Engineer: What is the target, and where does the binder sit?

Analyst: The target is a Rhodobacterales protein annotated as Integron, possibly a single domain. Its site combines several strands, an aspartate-bearing loop and the chain's end. All structures and binding effects here are predictions, with no measurements behind them.

Engineer: The target sequence is: MKNLLISATVATLCCSALAAQTSVEQSKSIPIMLLPDTDHGTCSIGLQVNQGGAELRSGPGTQFPVIAILEAGHVVSGCNEQDGWDGVIDGQDETCSIGISVATPRPYIGPCDSGWIDQNSLTSIYG

The starting minibinder, 70 residues long, is: MTLLEFYKKYKGDVVKNPKFRKFIFKALKKGDSPEYLLYEFKRKGYARKSPGSYRLLKHIIRDYERELKQ

Co-folded model of the target and the binder:
């Protein structure tokens, strides 16, 4: 009786603990950066998701968790880049608190979803 | 017209200019290398002054290369 209860409890806790640890590590994120630019407002690059869709990740790399899937044709606003990834905002202009210039680099803190997309999954649509 | 002449003509407003992508594609088709176009932008400090324009230029070059593989 004691061995069966101990074995069942340990297995359940181990699975839950492993899942919790994985989720905590997957919640780590790298903020999208708003950059000073003499010629444009913040996040002014229009980018469209290529055929096949794109993963929106919490950081610039496949080691970061996927936080959303964007469909082909979806348009995002490009803010910065790192390691072959674009930092993007899912939205445009004043609705997302972007488009206004900044004097120094600072993280995006606004109402719209943000994250990182592999640059090979994006095509420029303006410019 | 050169890339720098284009950029100056439009006062750096390339992200809202529908002709910029077409201009870069034409330059690449005529034989300007991606390396040359990126270097021209960097050597005058424009990449530091306008990271958005530089990032857009890199994206347009990648778009061109992708289209060649189709």
């Amino acid at each position: 009786m004691k061995n069966l209860l101990i074995s069942a409890t340990v297995a359940t806790l181990c699975c839950s603990a492993l899942a919790a640890q994985t989720s905590v590590e997957q919640s780590k994120s790298i903020p999208i950066m708003l950059l000073p630019d003499t010629d444009h407002g913040t996040c002014s690059i229009g980018l469209q998701v290529n055929q096949g869709g794109a993963e929106l990740r919490s950081g610039p790399g496949t080691q970061f968790p996927v936080i959303a899937i964007l469909e082909a044709g979806h348009v995002v606003s490009g803010c910065n880049e790192q390691d072959g990834w674009d930092g993007v905002i899912d939205g445009q202009d004043e609705t997302c608190s972007i488009g206004i210039s900044v004097a120094t680099p600072r993280p995006y803190i606004g109402p719209c979803d943000s994250g990182w997309i592999d640059q090979n999954s994006l095509t420029s649509i303006y410019g | 017209m050169t890339l720098l002449e284009f950029y100056k003509k439009y006062k750096g407003d390339v992200v809202k200019n529908p002709k910029f992508r077409k201009f870069i594609f034409k330059a690449l088709k005529k034989g300007d290398s991606p390396e040359y176009l990126l270097y021209e932008f960097k050597r005058k400090g424009y990449a530091r002054k306008s990271p958005g324009s530089y990032r857009l230029l890199k994206h347009i070059i990648r778009d061109y290369e992708r289209e060649l593989k189709q």

What does R21K+D63I do?

Analyst: The calculation has no real preference, so the starting design stays. The binder's Arg21, in helix 2, and Asp63, in helix 4, both hydrogen-bond to target Ser124. Lys21 makes no lasting contact and Ile63 only rests against target Thr123, though new packing elsewhere may compensate.

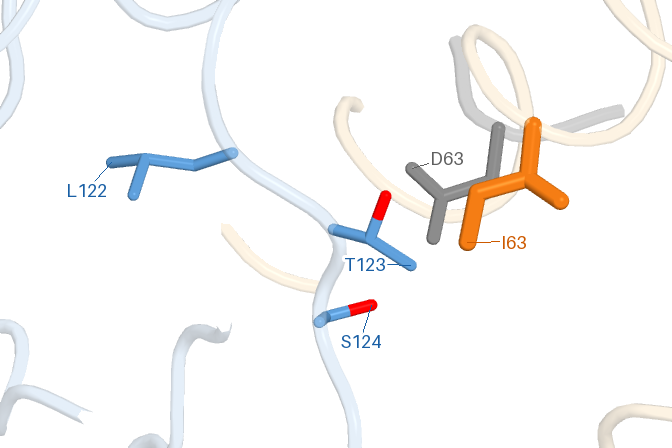
D63I beside target Leu122, Thr123 and Ser124, with the old side chain gray, the new one orange and target residues blue. Throughout, dashed lines are the polar contacts of just the one model drawn; the description keeps to bonds found in a majority of the models.

Engineer: What about R21H+R62Y+R66M?

Analyst: It is strongly disfavored. The binder gives up arginines that reach target Gln119, Thr123 and Ser124, among others. The variant cannot be placed reliably, so its contacts cannot tell us which loss matters.

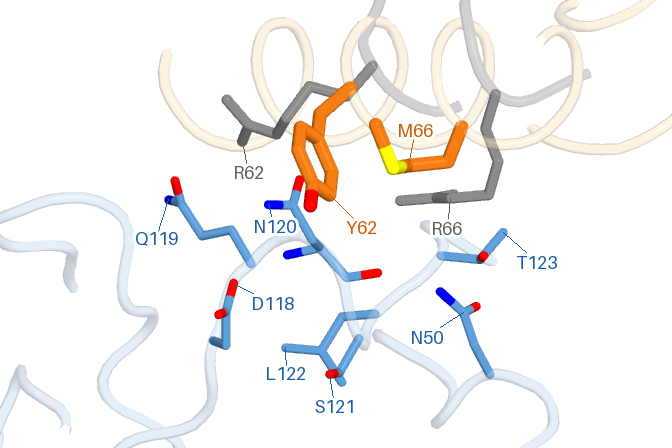
R66M and R62Y, laid onto the earlier design's pose, near target Gln119, Asn120 and Thr123.

Engineer: And L56N+D63E, both in helix 4?

Analyst: The calculation disfavors it. Asn56 keeps leucine's contact with target Ile45 and adds hydrogen bonds, while Glu63 holds the backbone of target Ser124 but loses its side chain. Burying a polar amide beside Ile45 may cost more than the new bonds return.

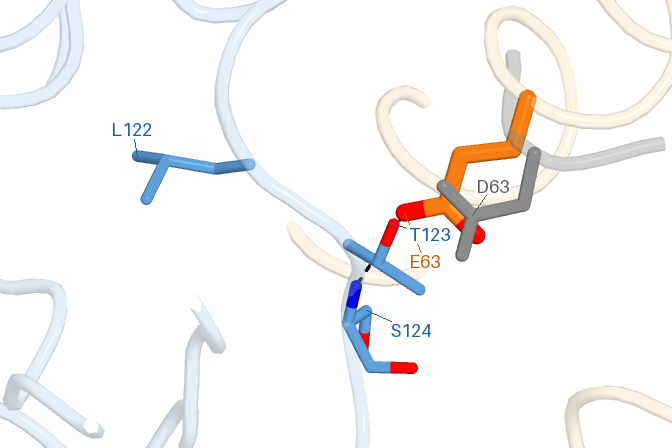
D63E beside target Leu122, Thr123 and Ser124.

Engineer: How does S50R+K58Y fare?

Analyst: It is heavily disfavored, with no dependable placement. It removes the hydrogen bond from binder Ser50 to target Asp37 and the salt bridge from binder Lys58 to target Glu81. Either loss, or the added bulk, could be responsible.

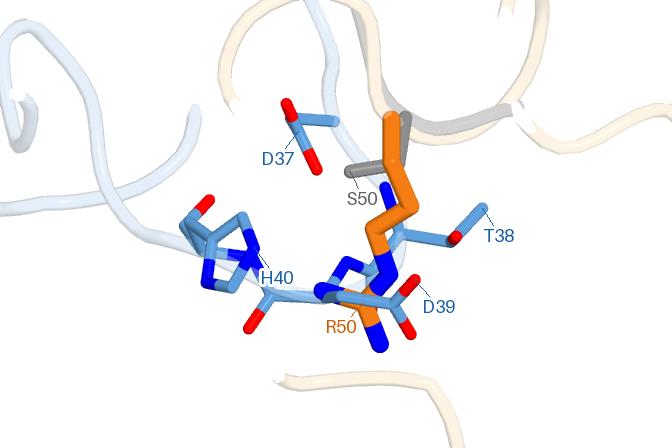
S50R, laid onto the earlier design's pose, near target Asp37 through His40.

Engineer: What happens with V15I+D63E?

Analyst: This step is favored and becomes the best design so far. In a binder loop, Val15 touches only target His40, while the larger Ile15 also reaches Ser44 and Ile45. Glu63 keeps aspartate's hydrogen bonds to target Ser124 and adds packing there. Extra reach at either position may help.

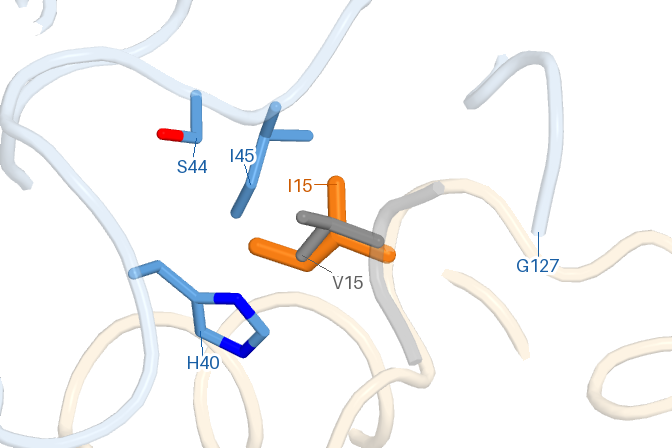
V15I among target His40, Ser44, Ile45 and Gly127.

Engineer: Building on that, what about G52N+R55M in helix 4?

Analyst: The calculation favors the pair, and both carry forward. Gly52 offers target Asp37 only a backbone hydrogen bond. Asn52 keeps it and adds an amide that bonds to Asp37 and the target backbone at Gly41 and Ser44. Met55 trades arginine's hydrogen bond to target Cys79 for packing, still lying against Ile45, Asn80 and Glu81. A flexible nonpolar chain plausibly suits that strand surface, but the two effects are not separated.

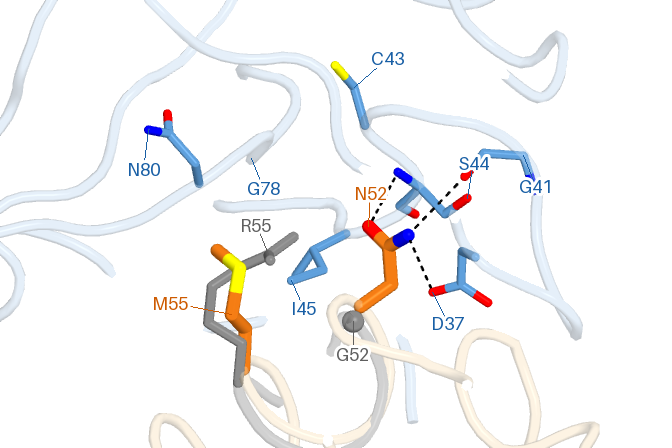
R55M and G52N with target Asp37, Gly41, Ser44, Ile45 and Asn80.

Engineer: What does K49T+R66K change?

Analyst: The result is about level, so neither is kept. Binder loop residue 49 bonds to target Thr38 through its backbone, which threonine also does. Lys66 exchanges arginine's bonds to target Leu122 and Thr123 for a bond to the backbone of Asn120.

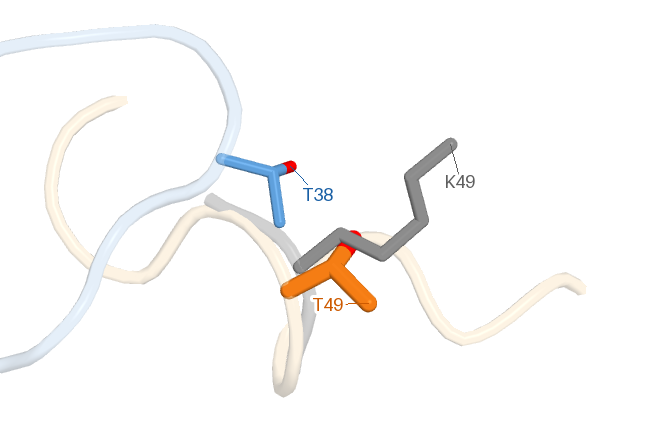
K49T beside target Thr38.

Engineer: And G12K+V14I+K49T?

Analyst: That combination is favored, giving a new best design so far. In helix 1, Val14 only grazes target His40, whereas Ile14 lies along target Ser124, Ile125 and Tyr126 and pairs backbones with Gly127. Lys12 loses glycine's backbone bond to His40, and Thr49 keeps the bonds to target Thr38. Ile14 is a plausible contributor, though it is not isolated.

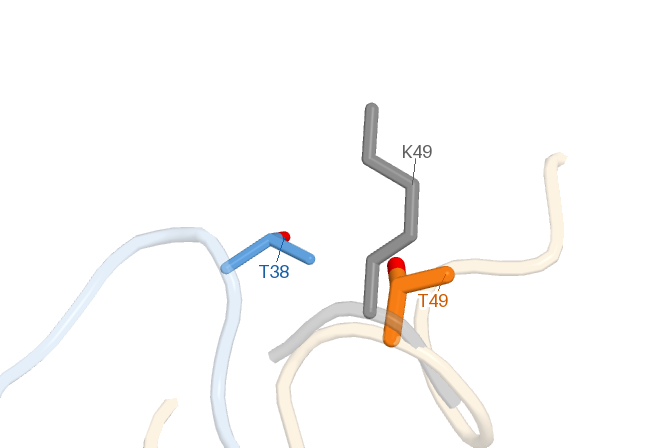
K49T next to target Thr38.

Engineer: How about K16R+P51K?

Analyst: It is disfavored. Pro51, at the start of binder helix 4, fits against target Leu35, Pro36 and Asp37. Lysine keeps only the Leu35 packing and gains a backbone bond to Asp37, while binder Ser50 and Ser53 lose their hydrogen bonds. Arg16 also gives up lysine's contact with target Gly127. Proline's rigidity may position those serines.

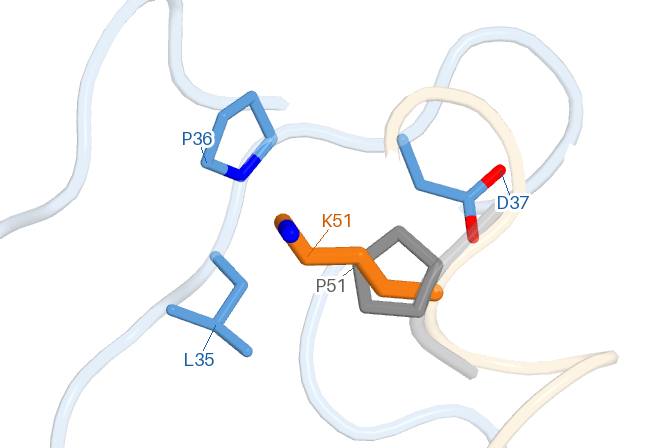
P51K beside target Leu35, Pro36 and Asp37.

Engineer: What comes of P51R+L56M?

Analyst: The calculation strongly disfavors it. Arg51 loses the same packing as lysine, and the same serine bonds disappear, supporting a shaping role for proline. Met56 also leaves leucine's place against target Ile45 and Gly127 for Ser124.

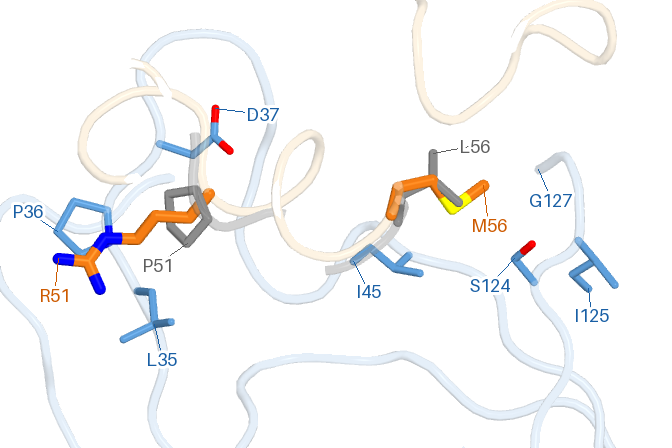
P51R and L56M with target Leu35, Pro36, Asp37, Ile45, Ser124 and Gly127.

Engineer: And F20L+H59K?

Analyst: It is neither favored nor disfavored, and is not kept. In helix 4, His59 hydrogen-bonds to target Asp86; Lys59 forms salt bridges with both Asp86 and Glu81 and still touches Leu47. However, Leu20 in helix 2 loses phenylalanine's contact with target Asp39, and binder Asn52 loses its side-chain bonds. Gains and losses may cancel.

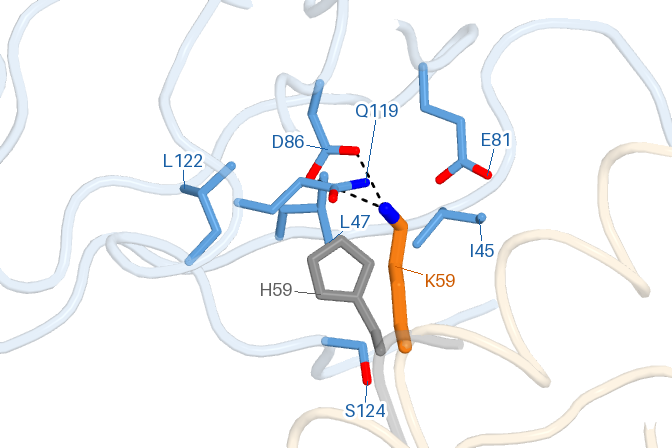
H59K among target Ile45, Leu47, Glu81 and Asp86.

Engineer: What does I14V+E63D do?

Analyst: Restoring these starting residues is disfavored. Asp63 makes the same contacts as glutamate, but Val14 loses isoleucine's hold on target Ser124 through Gly127. That suggests the extra carbon at binder position 14 matters, although both changed together.

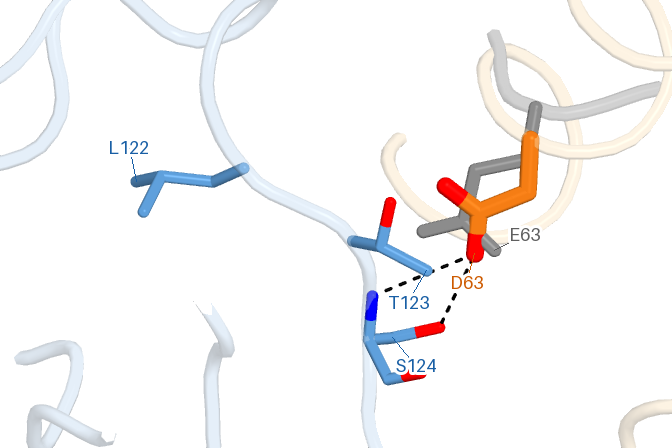
E63D beside target Leu122, Thr123 and Ser124.

Engineer: How does R62H+E63A come out?

Analyst: This step is disfavored. In helix 4, Arg62 hydrogen-bonds to target Gln119, which histidine scarcely reaches. Ala63 loses glutamate's contacts with target Thr123 and Ser124. Both replacements may be too short, and alanine has no side-chain group for hydrogen bonding.

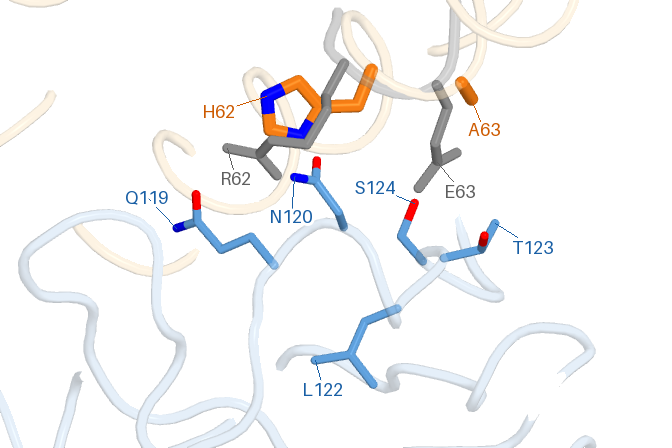
E63A and R62H near target Gln119, Thr123 and Ser124.

Engineer: What about L56F+R66I?

Analyst: It is disfavored by a wide margin. Phe56 moves from target Ile45 and Gly127 to Ser124 and Tyr126, perhaps because its ring cannot fit leucine's space. Nonpolar Ile66 cannot replace arginine's hydrogen bond to target Thr123.

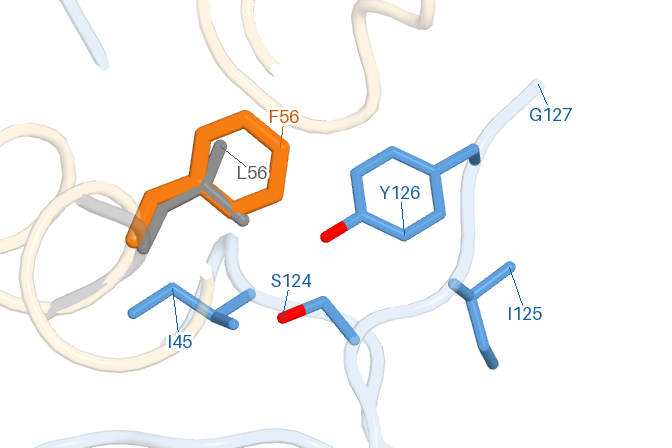
L56F among target Ile45, Ser124, Tyr126 and Gly127.

Engineer: And N52G+M55R?

Analyst: The calculation strongly disfavors this reversal, agreeing with the earlier gain. Gly52 retains only its backbone bond to target Asp37, losing asparagine's other bonds and its packing against His40 and Ile45. Arg55 regains a bond to the backbone of target Cys79 but loses methionine's packing there and at Gly78.

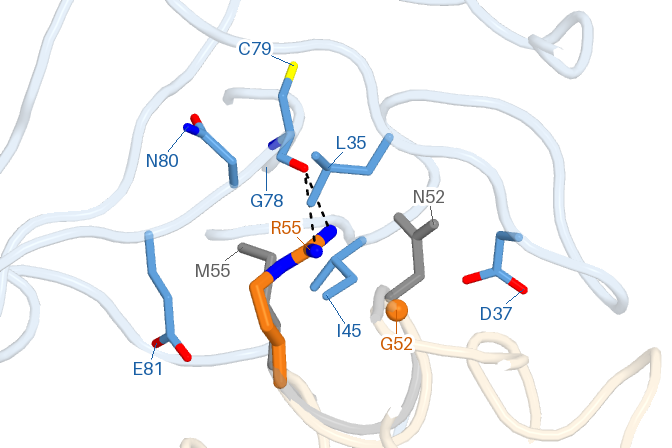
M55R and N52G with target Asp37, Ile45 and Gly78 through Glu81.

Engineer: What is the result for S50Q+H59R?

Analyst: It is heavily disfavored. Gln50 bonds to target Asp39 instead of Asp37, and binder Ser53 loses its bond to target His40. Arg59 makes a salt bridge with target Asp86 but leaves Gln119. As with S50R, a longer side chain may disturb the fit at the loop, though neither substitution appears alone.

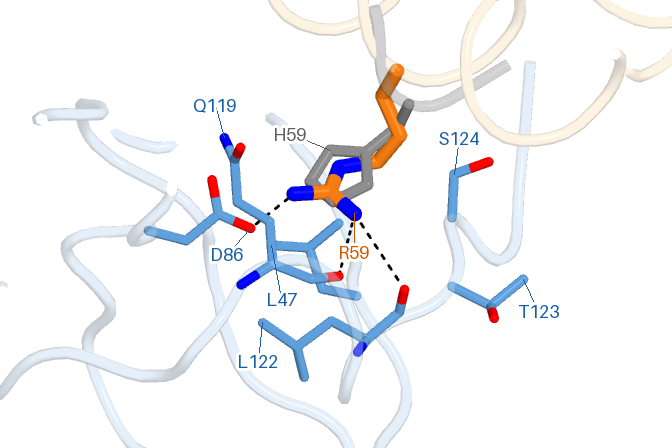
H59R among target Leu47, Asp86, Gln119, Leu122 and Ser124.

Engineer: How about I14S+E63Y+R66S?

Analyst: The calculation disfavors it. Ser14 keeps the backbone pairing with target Gly127 but loses isoleucine's packing. Tyr63 drops the hydrogen bonds to target Ser124, and Ser66 no longer reaches Thr123. Each substitution thins contact with the same target strand, which probably explains the result.

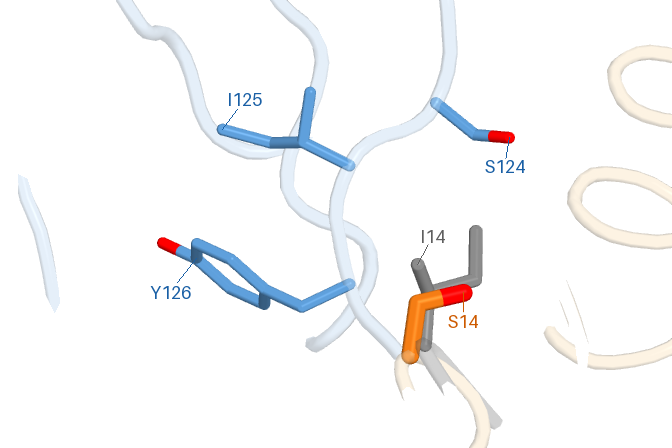
I14S beside target Ser124, Ile125 and Tyr126.

Engineer: And I15V+K16R+M55L?

Analyst: That set is disfavored. Val15 gains contact with target His40 and Ile45, and Arg16 swaps target Gly127 for a bond to the Ser44 backbone, so neither clearly explains it. Branched Leu55 touches target Ile45 and Glu81 but loses methionine's coverage of Gly78, Cys79 and Asn80, a possible cause.

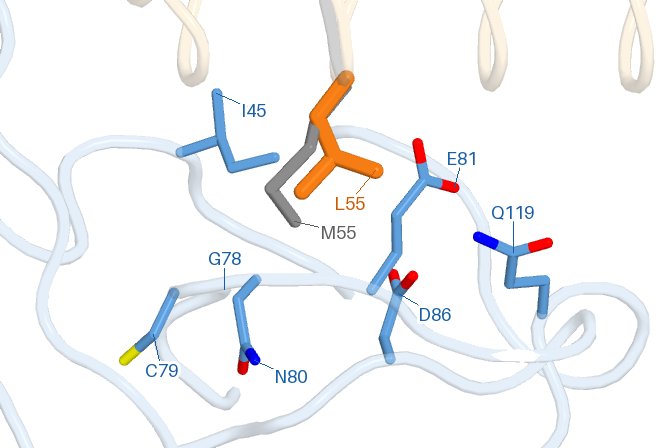
M55L near target Ile45 and Gly78 through Glu81.

Engineer: Which design is best overall?

Analyst: The one carrying G12K+V14I+V15I+K49T+G52N+R55M+D63E. It is strongly favored over the start, and its interface is predicted with confidence. Its sequence is: MTLLEFYKKYKKDIIKNPKFRKFIFKALKKGDSPEYLLYEFKRKGYARTSPNSYMLLKHIIREYERELKQ

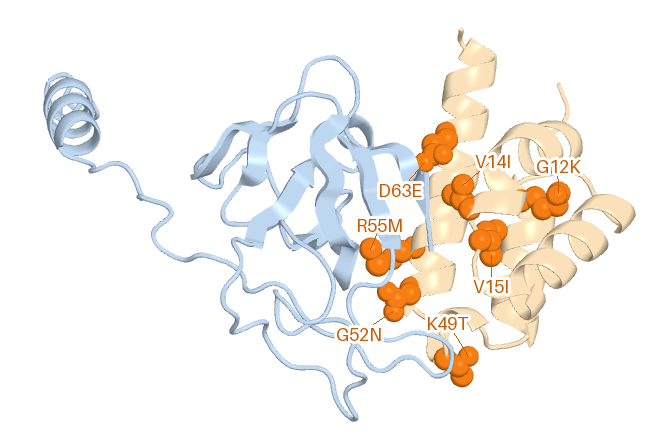
The final complex, with the target pale blue, the binder pale orange and side chains that differ from the start as orange spheres.

Engineer: So what does this target want from a binder?

Analyst: The predictions favor an interface carried by helix 4, though individual roles are inferred because substitutions always come in groups. Against the target loop from Leu35 to His40, they favor a small polar Ser50, a rigid Pro51 and hydrogen bonding from Asn52 and Ser53. Binder position 49 works mainly through its backbone.

On the strands, they favor nonpolar side chains of matching shape: flexible Met55 over target Gly78 through Glu81, Leu56 against target Ile45, and Ile14 along target Ser124 through Tyr126. Polar groups complete the interface, with binder Lys58, His59, Arg62, Glu63 and Arg66 meeting target Glu81, Asp86, Gln119, Ser124 and Thr123, respectively. Lysine appears tolerable at 59 or 66.

The predictions go against designs with long side chains at binder positions 50 or 51, glycine at 52 together with arginine at 55, smaller residues at 14, or asparagine, methionine or phenylalanine at 56. They also disfavor removing several polar contacts at once from positions 62, 63 and 66.